# Shaping a helical minibinder against a bacterial methyltransferase

The target is a bacterial methyltransferase, or possibly one domain of it.

Target sequence: MERLKKKYKNELTEFAKQKDTIRRLWNISENTAELLYLLVLMKNPKQILEIGTSNGYSTFWLSLAAEKCNSSVTSIEIDTNRFNLAKENLKKRHNIELINKKAEYAIPNFTDKFDFVFIDAGKINYIDYIKLLQNKLNDNAVIIADNVTSHSHTVEEYLSYVKSSVNYNSMTLPFEAGLEITIYNDTGDNNA

The binder is a miniprotein of 63 residues with two helices.

Starting design: MLSKDSEEELEARVLEFFEEVADEIQELRKSGGSSSNDAADRLAEKAFEKVARMHEELQRESQ

Folding the sequences together gives this model.
């Protein structure tokens, strides 16, 4: 971890400066970013989806892990100003596709399925996002939702859904603002 | 409930645990056999379960 942070010190310093000088980026903490990096390495996914790019901070960390897994990151941001900022911040990365659309429009149009999903955008919409993803998830896909303890009332329907569905195995990690870690299993698959 | 200091300790333990697990998984995947990749996948799944219980363990230790 420390060698990685040394290698990308310039990029990480710029993200820290933006966090201090630009309002309403809502970046995750460094601890959450490091955890996401490790979770991606553990999963070894081929296709990563992020809902909520902001200025690209978490997207950058996901792309570093994705590079080690020979995979790529697709990231959706509705706000054009944040999208343009992320595009500039991530210009040296070659494994990222940035999409400036409302997630409800982008998700149904994906032709590929995802192995790893990070949800960190409008908390009230988490339930809509997971429902739109039902035919966009590979078997054994991992879904990470942030802020589920700090915003538990707002994401209550999402939590109830992933904890009660036969296709999902879900657990709440009391880490930072709370992370919900969910594994998707296609119940129609042959279990050889 | 955890205090602020206990939450910071839990977060540090979680990161340290996942870093160790990720290192082990990478070693298993370097071996290249399907058996080693299956072992890596099982280790990842068990690691998620272990971390979900770390909050309870830290609370028990603080009693």
């Amino acid at each position: 971890m420390e060698r990685l942070k040394k290698k990308y010190k310039n990029e990480l310093t710029e993200f820290a400066k933006q966090k201090d000088t630009i309002r309403r980026l809502w970046n995750i903490s460094e601890n959450t970013a490091e955890l996401l990096y490790l979770l991606v390495l553990m999963k070894n996914p081929k296709q990563i989806l992020e809902i909520g790019t902001s200025n690209g901070y978490s997207t950058f960390w996901l792309s570093l892990a994705a590079e080690k897994c020979n995979s790529s990151v697709t990231s959706i941001e509705i706000d054009t100003n944040r999208f343009n900022l992320a595009k500039e911040n991530l210009k040296k990365r070659h494994n990222i596709e940035l999409i400036n659309k409302k997630a409800e429009y982008a998700i149904p149009n994906f032709t590929d399925k995802f192995d790893f999903v990070f949800i960190d955008a409008g908390k009230i919409n988490y339930i809509d996002y997971i429902k739109l993803l039902q035919n966009k998830l590979n078997d054994n896909a991992v879904i990470i939702a942030d802020n589920v303890t700090s915003h538990s009332h707002t994401v209550e329907e999402y939590l109830s859904y992933v904890k009660s569905s036969v296709n999902y195995n879900s657990m709440t990690l009391p880490f930072e603002a709370g992370l919900e870690i969910t594994i998707y299993n296609d119940t129609g698959d042959n279990n050889a | 409930m955890l205090s602020k200091d206990s939450e910071e300790e839990l977060e540090a333990r979680v990161l340290e645990f996942f870093e160790e697990v990720a290192d082990e998984i990478q070693e298993l995947r370097k071996s290249g056999g399907s058996s080693s990749n299956d072992a890596a996948d099982r280790l990842a799944e068990k690691a998620f379960e272990k971390v979900a219980r770390m909050h309870e363990e830290l609370q028990r230790e603080s009693q």

The site on the target includes a helical face bearing Leu35, Leu38, Leu39, Leu41 and Met42. At one end lie Lys43 and Asn44. Toward the other lie Asn31, Glu34 and a strand, carrying Met171 and Leu173, that runs into the loop Pro174–Phe175–Glu176.

Every structure here is computed, and every verdict on binding rests on a prediction of the interface, not on a measurement. Each candidate is built from the current lead, the best design so far, and compared with it.

## The helical face and the rim around Asn44

The first candidate, L10I+A22S+Q26E, comes out behind the starting design in the prediction. Originally, binder Leu10 grazes target Pro174, Ala22 grazes Leu38 and Met42, and Gln26 lies lightly against Leu41 and Lys68. The candidate has no reliable docked structure. Added polarity beside greasy residues may be costly, but no single replacement can be blamed, and none is kept.

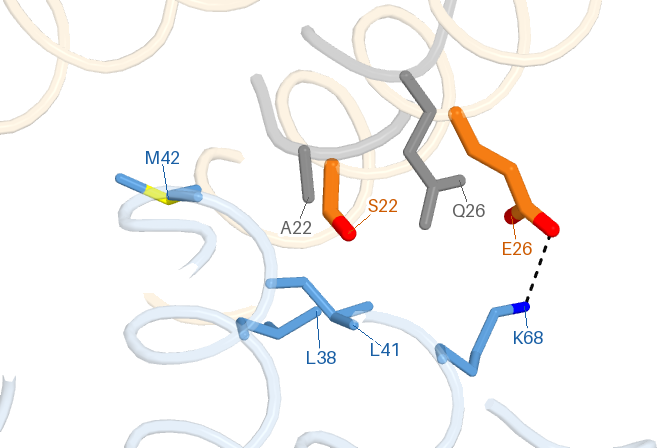
A22S and Q26E near target Leu38, Leu41, Met42 and Lys68, with old side chains gray, new ones orange and target residues blue. Here and below, any dashes link polar atoms that lie close in one sampled model; the description keeps to bonds found in a majority of the models.

R29Y+S34G is predicted to be harmless, with no real gain. Binder Tyr29 rests against target Asn44 as the arginine did, but gives up its hydrogen bond to the Met42 backbone. Binder Gln26 gains one to the Leu41 backbone, perhaps compensating, while position 34 stays clear of the target. The starting design remains the lead.

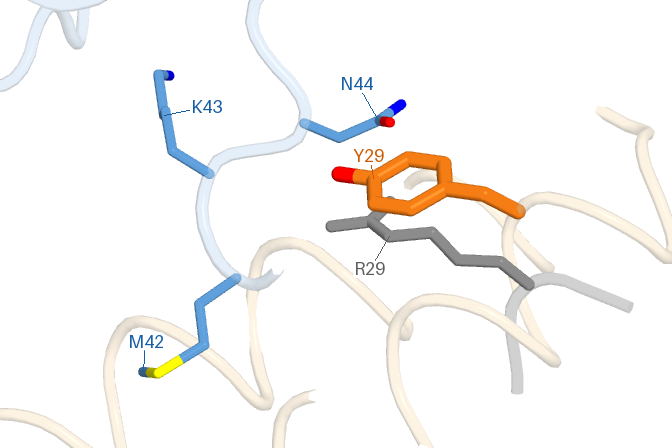
R29Y beside target Met42, Lys43 and Asn44.

A22I+E49D+V51T is predicted to weaken binding severely and is dropped. In the lead, binder Val51 leans on target Leu173, while Ala22 and Glu49 make only glancing contact. The candidate cannot be placed with confidence. Isoleucine might crowd the helical face, or threonine might suit the leucine poorly.

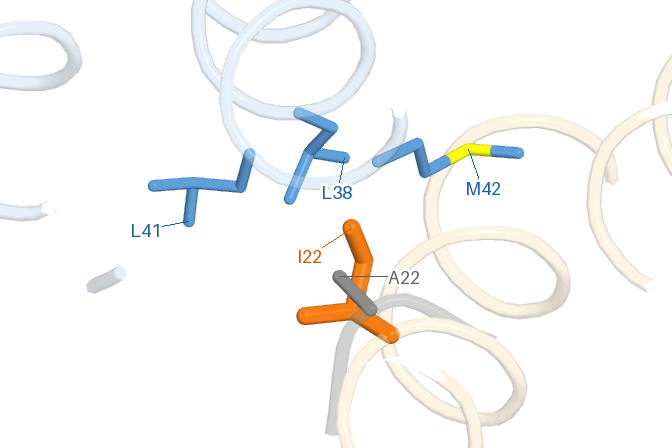
A22I facing target Leu38, Leu41 and Met42.

I25T+R29Y comes out far ahead in the prediction and becomes the current lead. Binder Thr25 keeps the isoleucine's contact with target Met42 and adds a hydrogen bond to its backbone. Tyr29 lies against Lys43 and Asn44, bonding to the Lys43 backbone. Nearby, binder Gln26 bonds to Asn44 and the Leu41 backbone, and binder Asp41 forms a salt bridge with Lys43. Since R29Y brought no gain alongside S34G, Thr25 or the pairing probably helps this polar network form.

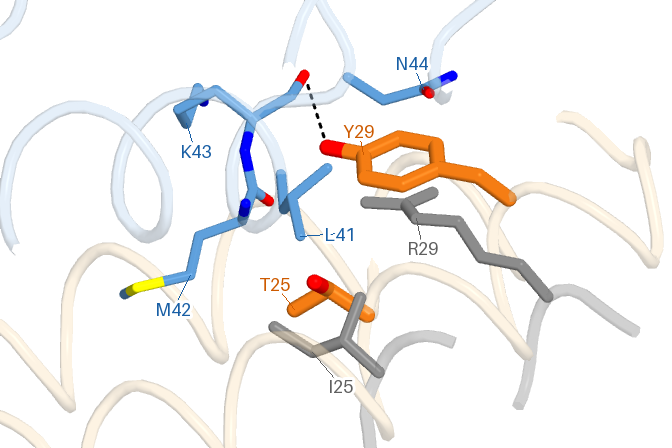
R29Y and I25T with target Leu41, Met42, Lys43 and Asn44.

With Q26M, the binder is predicted to bind more weakly. Methionine still touches target Leu41, but lacks the amide that bonded to that residue's backbone and to Asn44. Those bonds are the likely loss, and Gln26 stays.

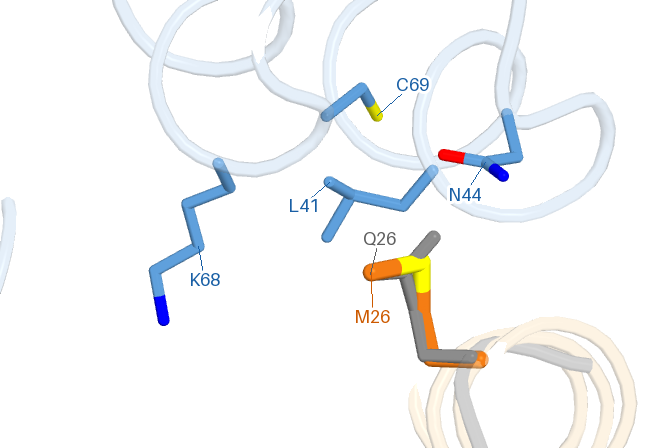
Q26M among target Leu41, Asn44, Lys68 and Cys69.

Q26R is expected to hurt badly and is also set aside. Arginine keeps the Leu41 contact but makes neither of glutamine's hydrogen bonds. Binder Asp41 loses its salt bridge, and binder Glu19 its bond to the backbone of target Met1. A long cation near the target's lysines may unsettle the wider interface.

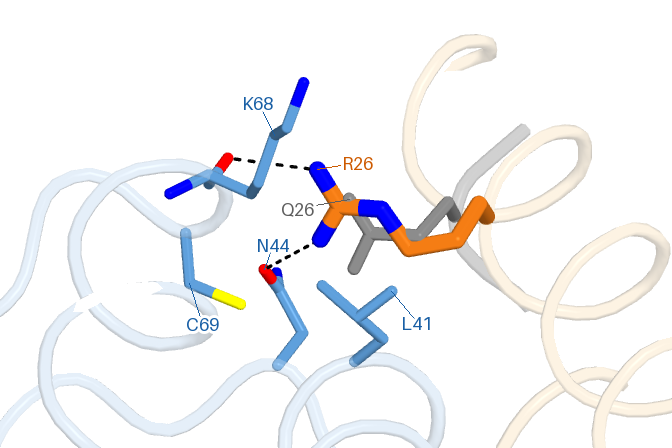
Q26R among target Leu41, Asn44, Lys68 and Cys69.

## The first helix, from the Phe175 loop to the rim

L15N falls far behind in the prediction and is rejected. Binder Leu15 nestles among target Glu34, Leu35 and Phe175, and with asparagine there, no dependable complex emerges. A shorter, polar side chain probably leaves this hydrophobic surface poorly covered, and asparagine also favors helices less than leucine does.

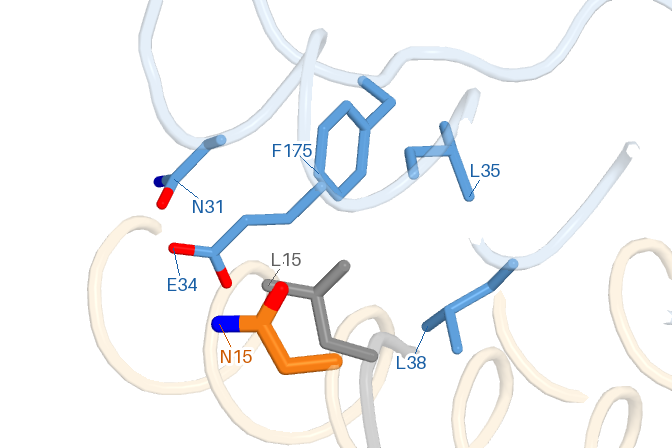
L15N, laid onto the earlier design's pose, with target Asn31, Glu34, Leu35, Leu38 and Phe175.

L10F is predicted to strengthen binding and is carried forward. In the lead, binder Leu10 has no lasting contact with the target, whereas the larger phenylalanine just reaches Pro174. Binder Ala22 also settles against target Leu41. Aromatic rings pair well with proline, although so light a touch explains the gain only in part.

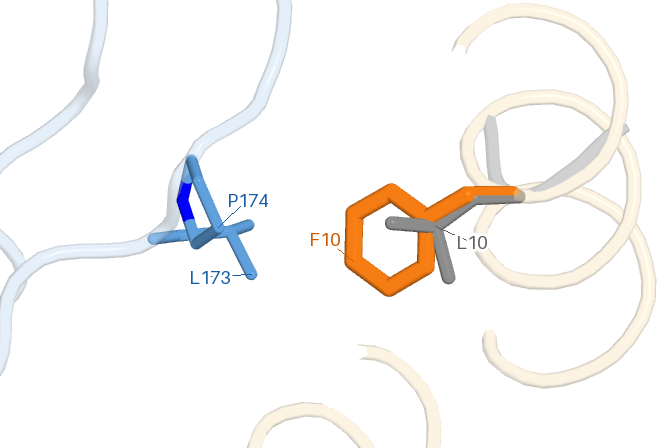
L10F near target Leu173 and Pro174.

F18Y+V21M+Y29Q is predicted to be very harmful, so the lead stands. Binder Phe18 had covered target Leu35, Leu38, Leu39 and Met42, Val21 had met Met42, and Tyr29 had held the rim. The candidate yields no trustworthy arrangement. Burying a hydroxyl among leucines is a plausible penalty, but the other replacements could matter as much.

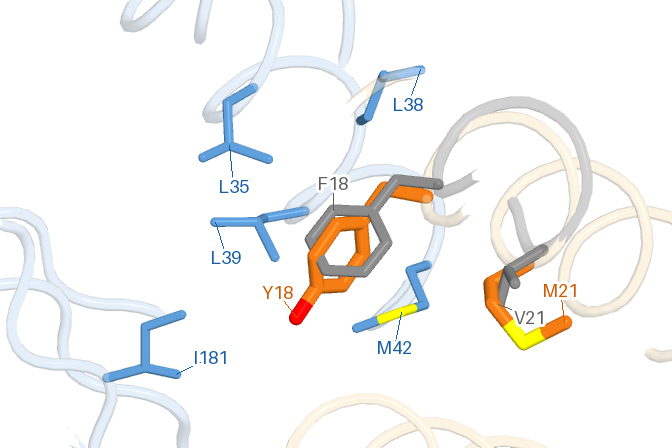
F18Y and V21M with target Leu35, Leu38, Leu39, Met42 and Ile181.

A12R+Q26M comes out level in the prediction and is not adopted. Met26 again trades glutamine's hydrogen bonds for simple contact with target Leu41, and binder Thr25 loses a bond to the Leu41 backbone. Because Q26M alone hurt an earlier lead, Arg12 may be compensating, but it makes no steady contact that would show how.

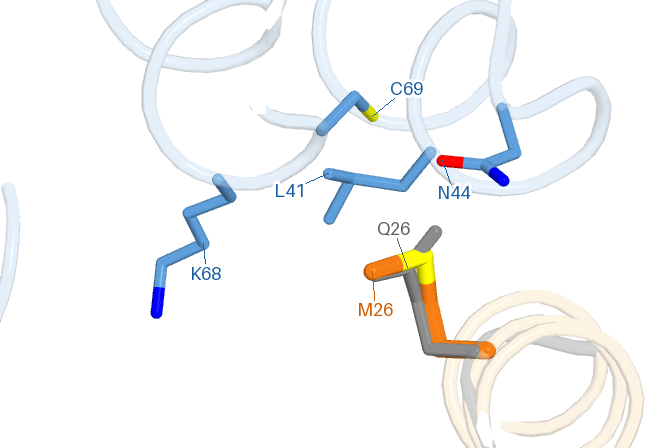
Q26M with target Leu41, Asn44, Lys68 and Cys69.

E7Q+F18L+H55T is predicted to bind more tightly and takes over as the current lead. Binder Glu7 only brushed target Pro174, whereas Gln7 hydrogen bonds to the backbones of Pro174 and Glu176. Its amide can donate hydrogen bonds, and it removes a negative charge near an acidic residue. Leu18 keeps Leu38 and Met42 but releases Leu35 and Leu39, and Thr55 retains histidine's contact with Pro174. Binder Phe10 now reaches Leu173, while Thr25 loses its hydrogen bonds to the target backbone. The loop bonds are an appealing explanation, but the credit belongs to the set.

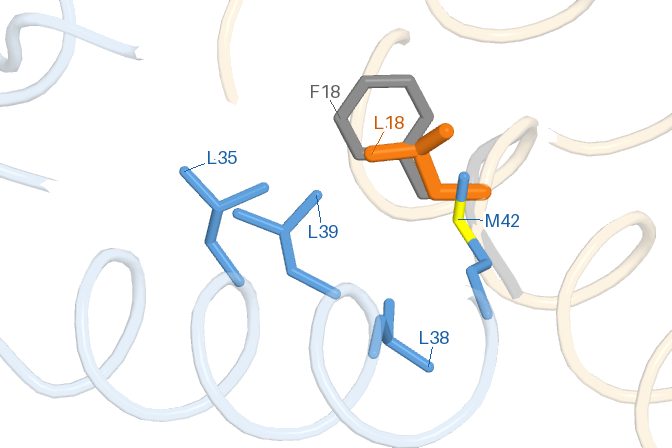
F18L against target Leu35, Leu38, Leu39 and Met42.

E11A+L15K+L58K is expected to hurt and goes no further. Binder Ala11 still touches target Phe175 but forfeits glutamate's hydrogen bonds to Asn31 and the Glu176 backbone. Lys15 bonds to Asn31 and forms a salt bridge with Glu34, yet abandons Leu35 and Phe175. Binder Val14 also leaves Phe175, and Lys58 lacks leucine's faint contact with Pro174. The new charge pair apparently cannot repay these losses.

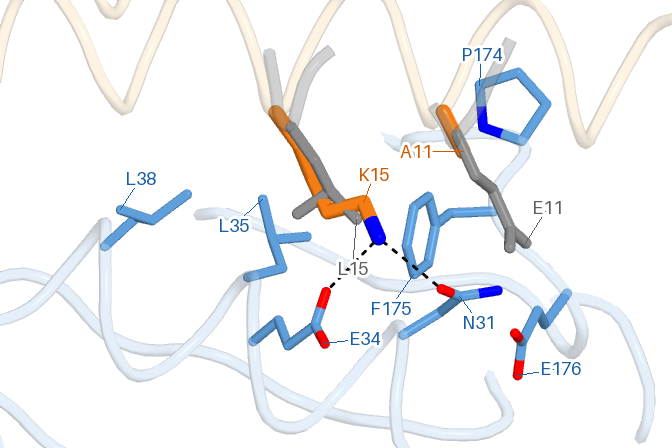
L15K and E11A with target Asn31, Glu34, Leu35, Leu38 and the Pro174–Glu176 loop.

For E11Y+T25D, the prediction is much weaker binding, and both replacements are discarded. Binder Tyr11 keeps the Phe175 contact and the bond to the Glu176 backbone, but loses the one to Asn31. Asp25 presses a charge against target Met42, which threonine only skimmed, and binder Gln26 lets go of Asn44. Disturbing both ends of the helix may explain the size of the drop.

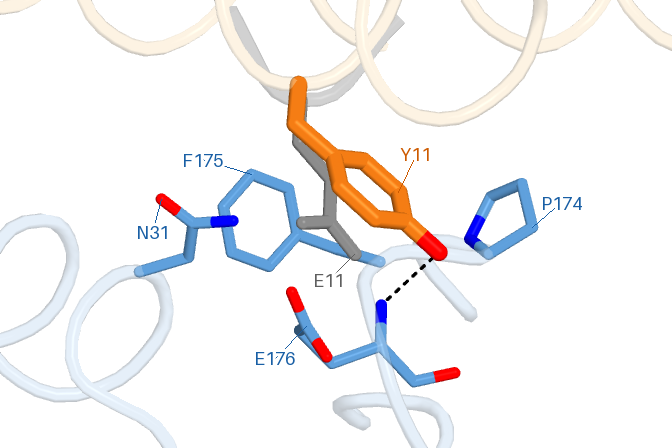
E11Y with target Asn31, Pro174, Phe175 and Glu176.

Applied to the present lead, A12R+Q26M is again predicted to make little difference and is not kept. Binder Arg12 stays off the target. Met26 loses glutamine's hydrogen bonds but touches Cys69 as well as Leu41, which may offset some of the cost.

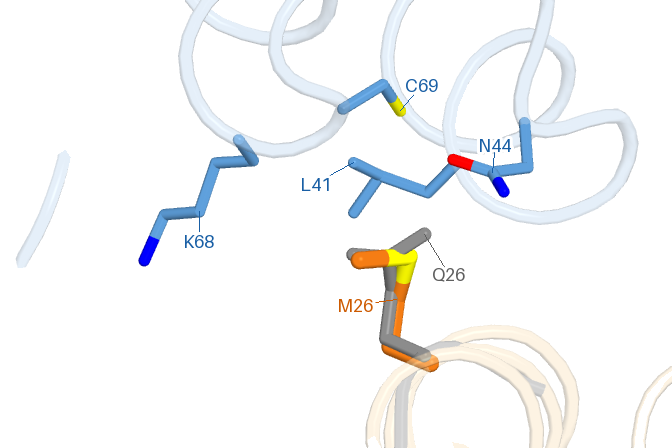
Q26M beside target Leu41, Asn44, Lys68 and Cys69.

## The second helix and the Met171 strand

A12R+E27R+F48L is predicted to be helpful and becomes the lead. Binder Phe48 touched target Leu39, Met42 and Ile183, while the smaller Leu48 touches only Met42. Binder Val51 shifts from Met171 to Leu173, and Ala52 takes up Met171, suggesting that the second helix reseats along the strand. Neither arginine holds a steady contact, though they may act through overall charge or helix stability. The contributions cannot be separated.

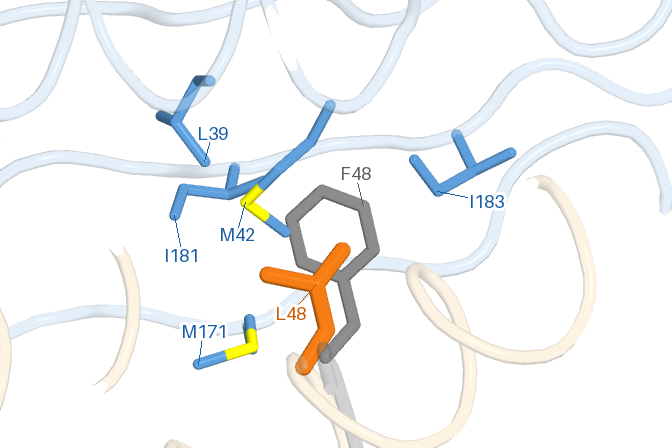
F48L with target Leu39, Met42, Met171, Ile181 and Ile183.

## The resulting interface

The best design overall carries E7Q+L10F+A12R+F18L+I25T+E27R+R29Y+F48L+H55T. It comes out far ahead of the start in the prediction, with a confidently modelled interface.

Final design: MLSKDSQEEFERRVLEFLEEVADETQRLYKSGGSSSNDAADRLAEKALEKVARMTEELQRESQ

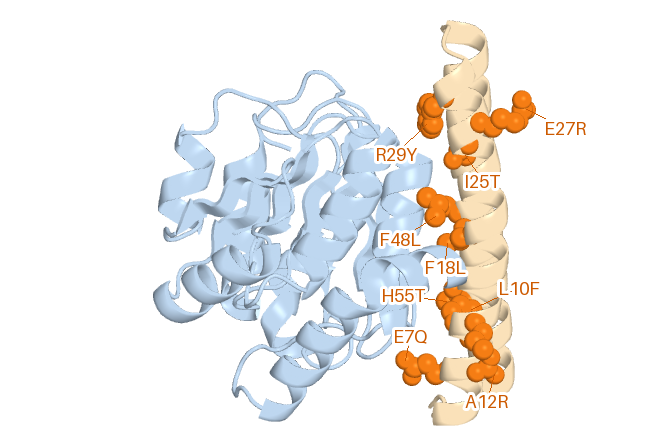
The whole final complex, with the target pale blue, the binder pale orange and side chains that differ from the start as orange spheres.

## What this target wants from a binder

The predictions favor a hydrophobic center with hydrogen bonds at both ends. In the center, binder Leu15 covers target Leu35 and Phe175, helped at Phe175 by Val14. Leu18, Val21 and Leu48 gather around Met42, and a small Ala22 fits against Leu41. Leucine serves at positions 18 and 48, although each arrived with other replacements.

At the target's loop, the models favor an aromatic side chain at binder position 10, with Gln7 and Glu11 bonding to the backbone and Glu11 also reaching Asn31. Val51, Ala52 and Thr55 line the stretch from Met171 to Pro174. At the opposite rim, the favored pairing is Thr25 with Tyr29, beside a Gln26 that bonds to Asn44 and the Leu41 backbone.

The clearest things to avoid, by prediction, are asparagine at binder position 15 and arginine at 26, where methionine at best breaks even in company. Lys15, Tyr18, Asp25 and replacements of Glu11 or Ala22 are also suspect, but appear only in combinations that fared poorly.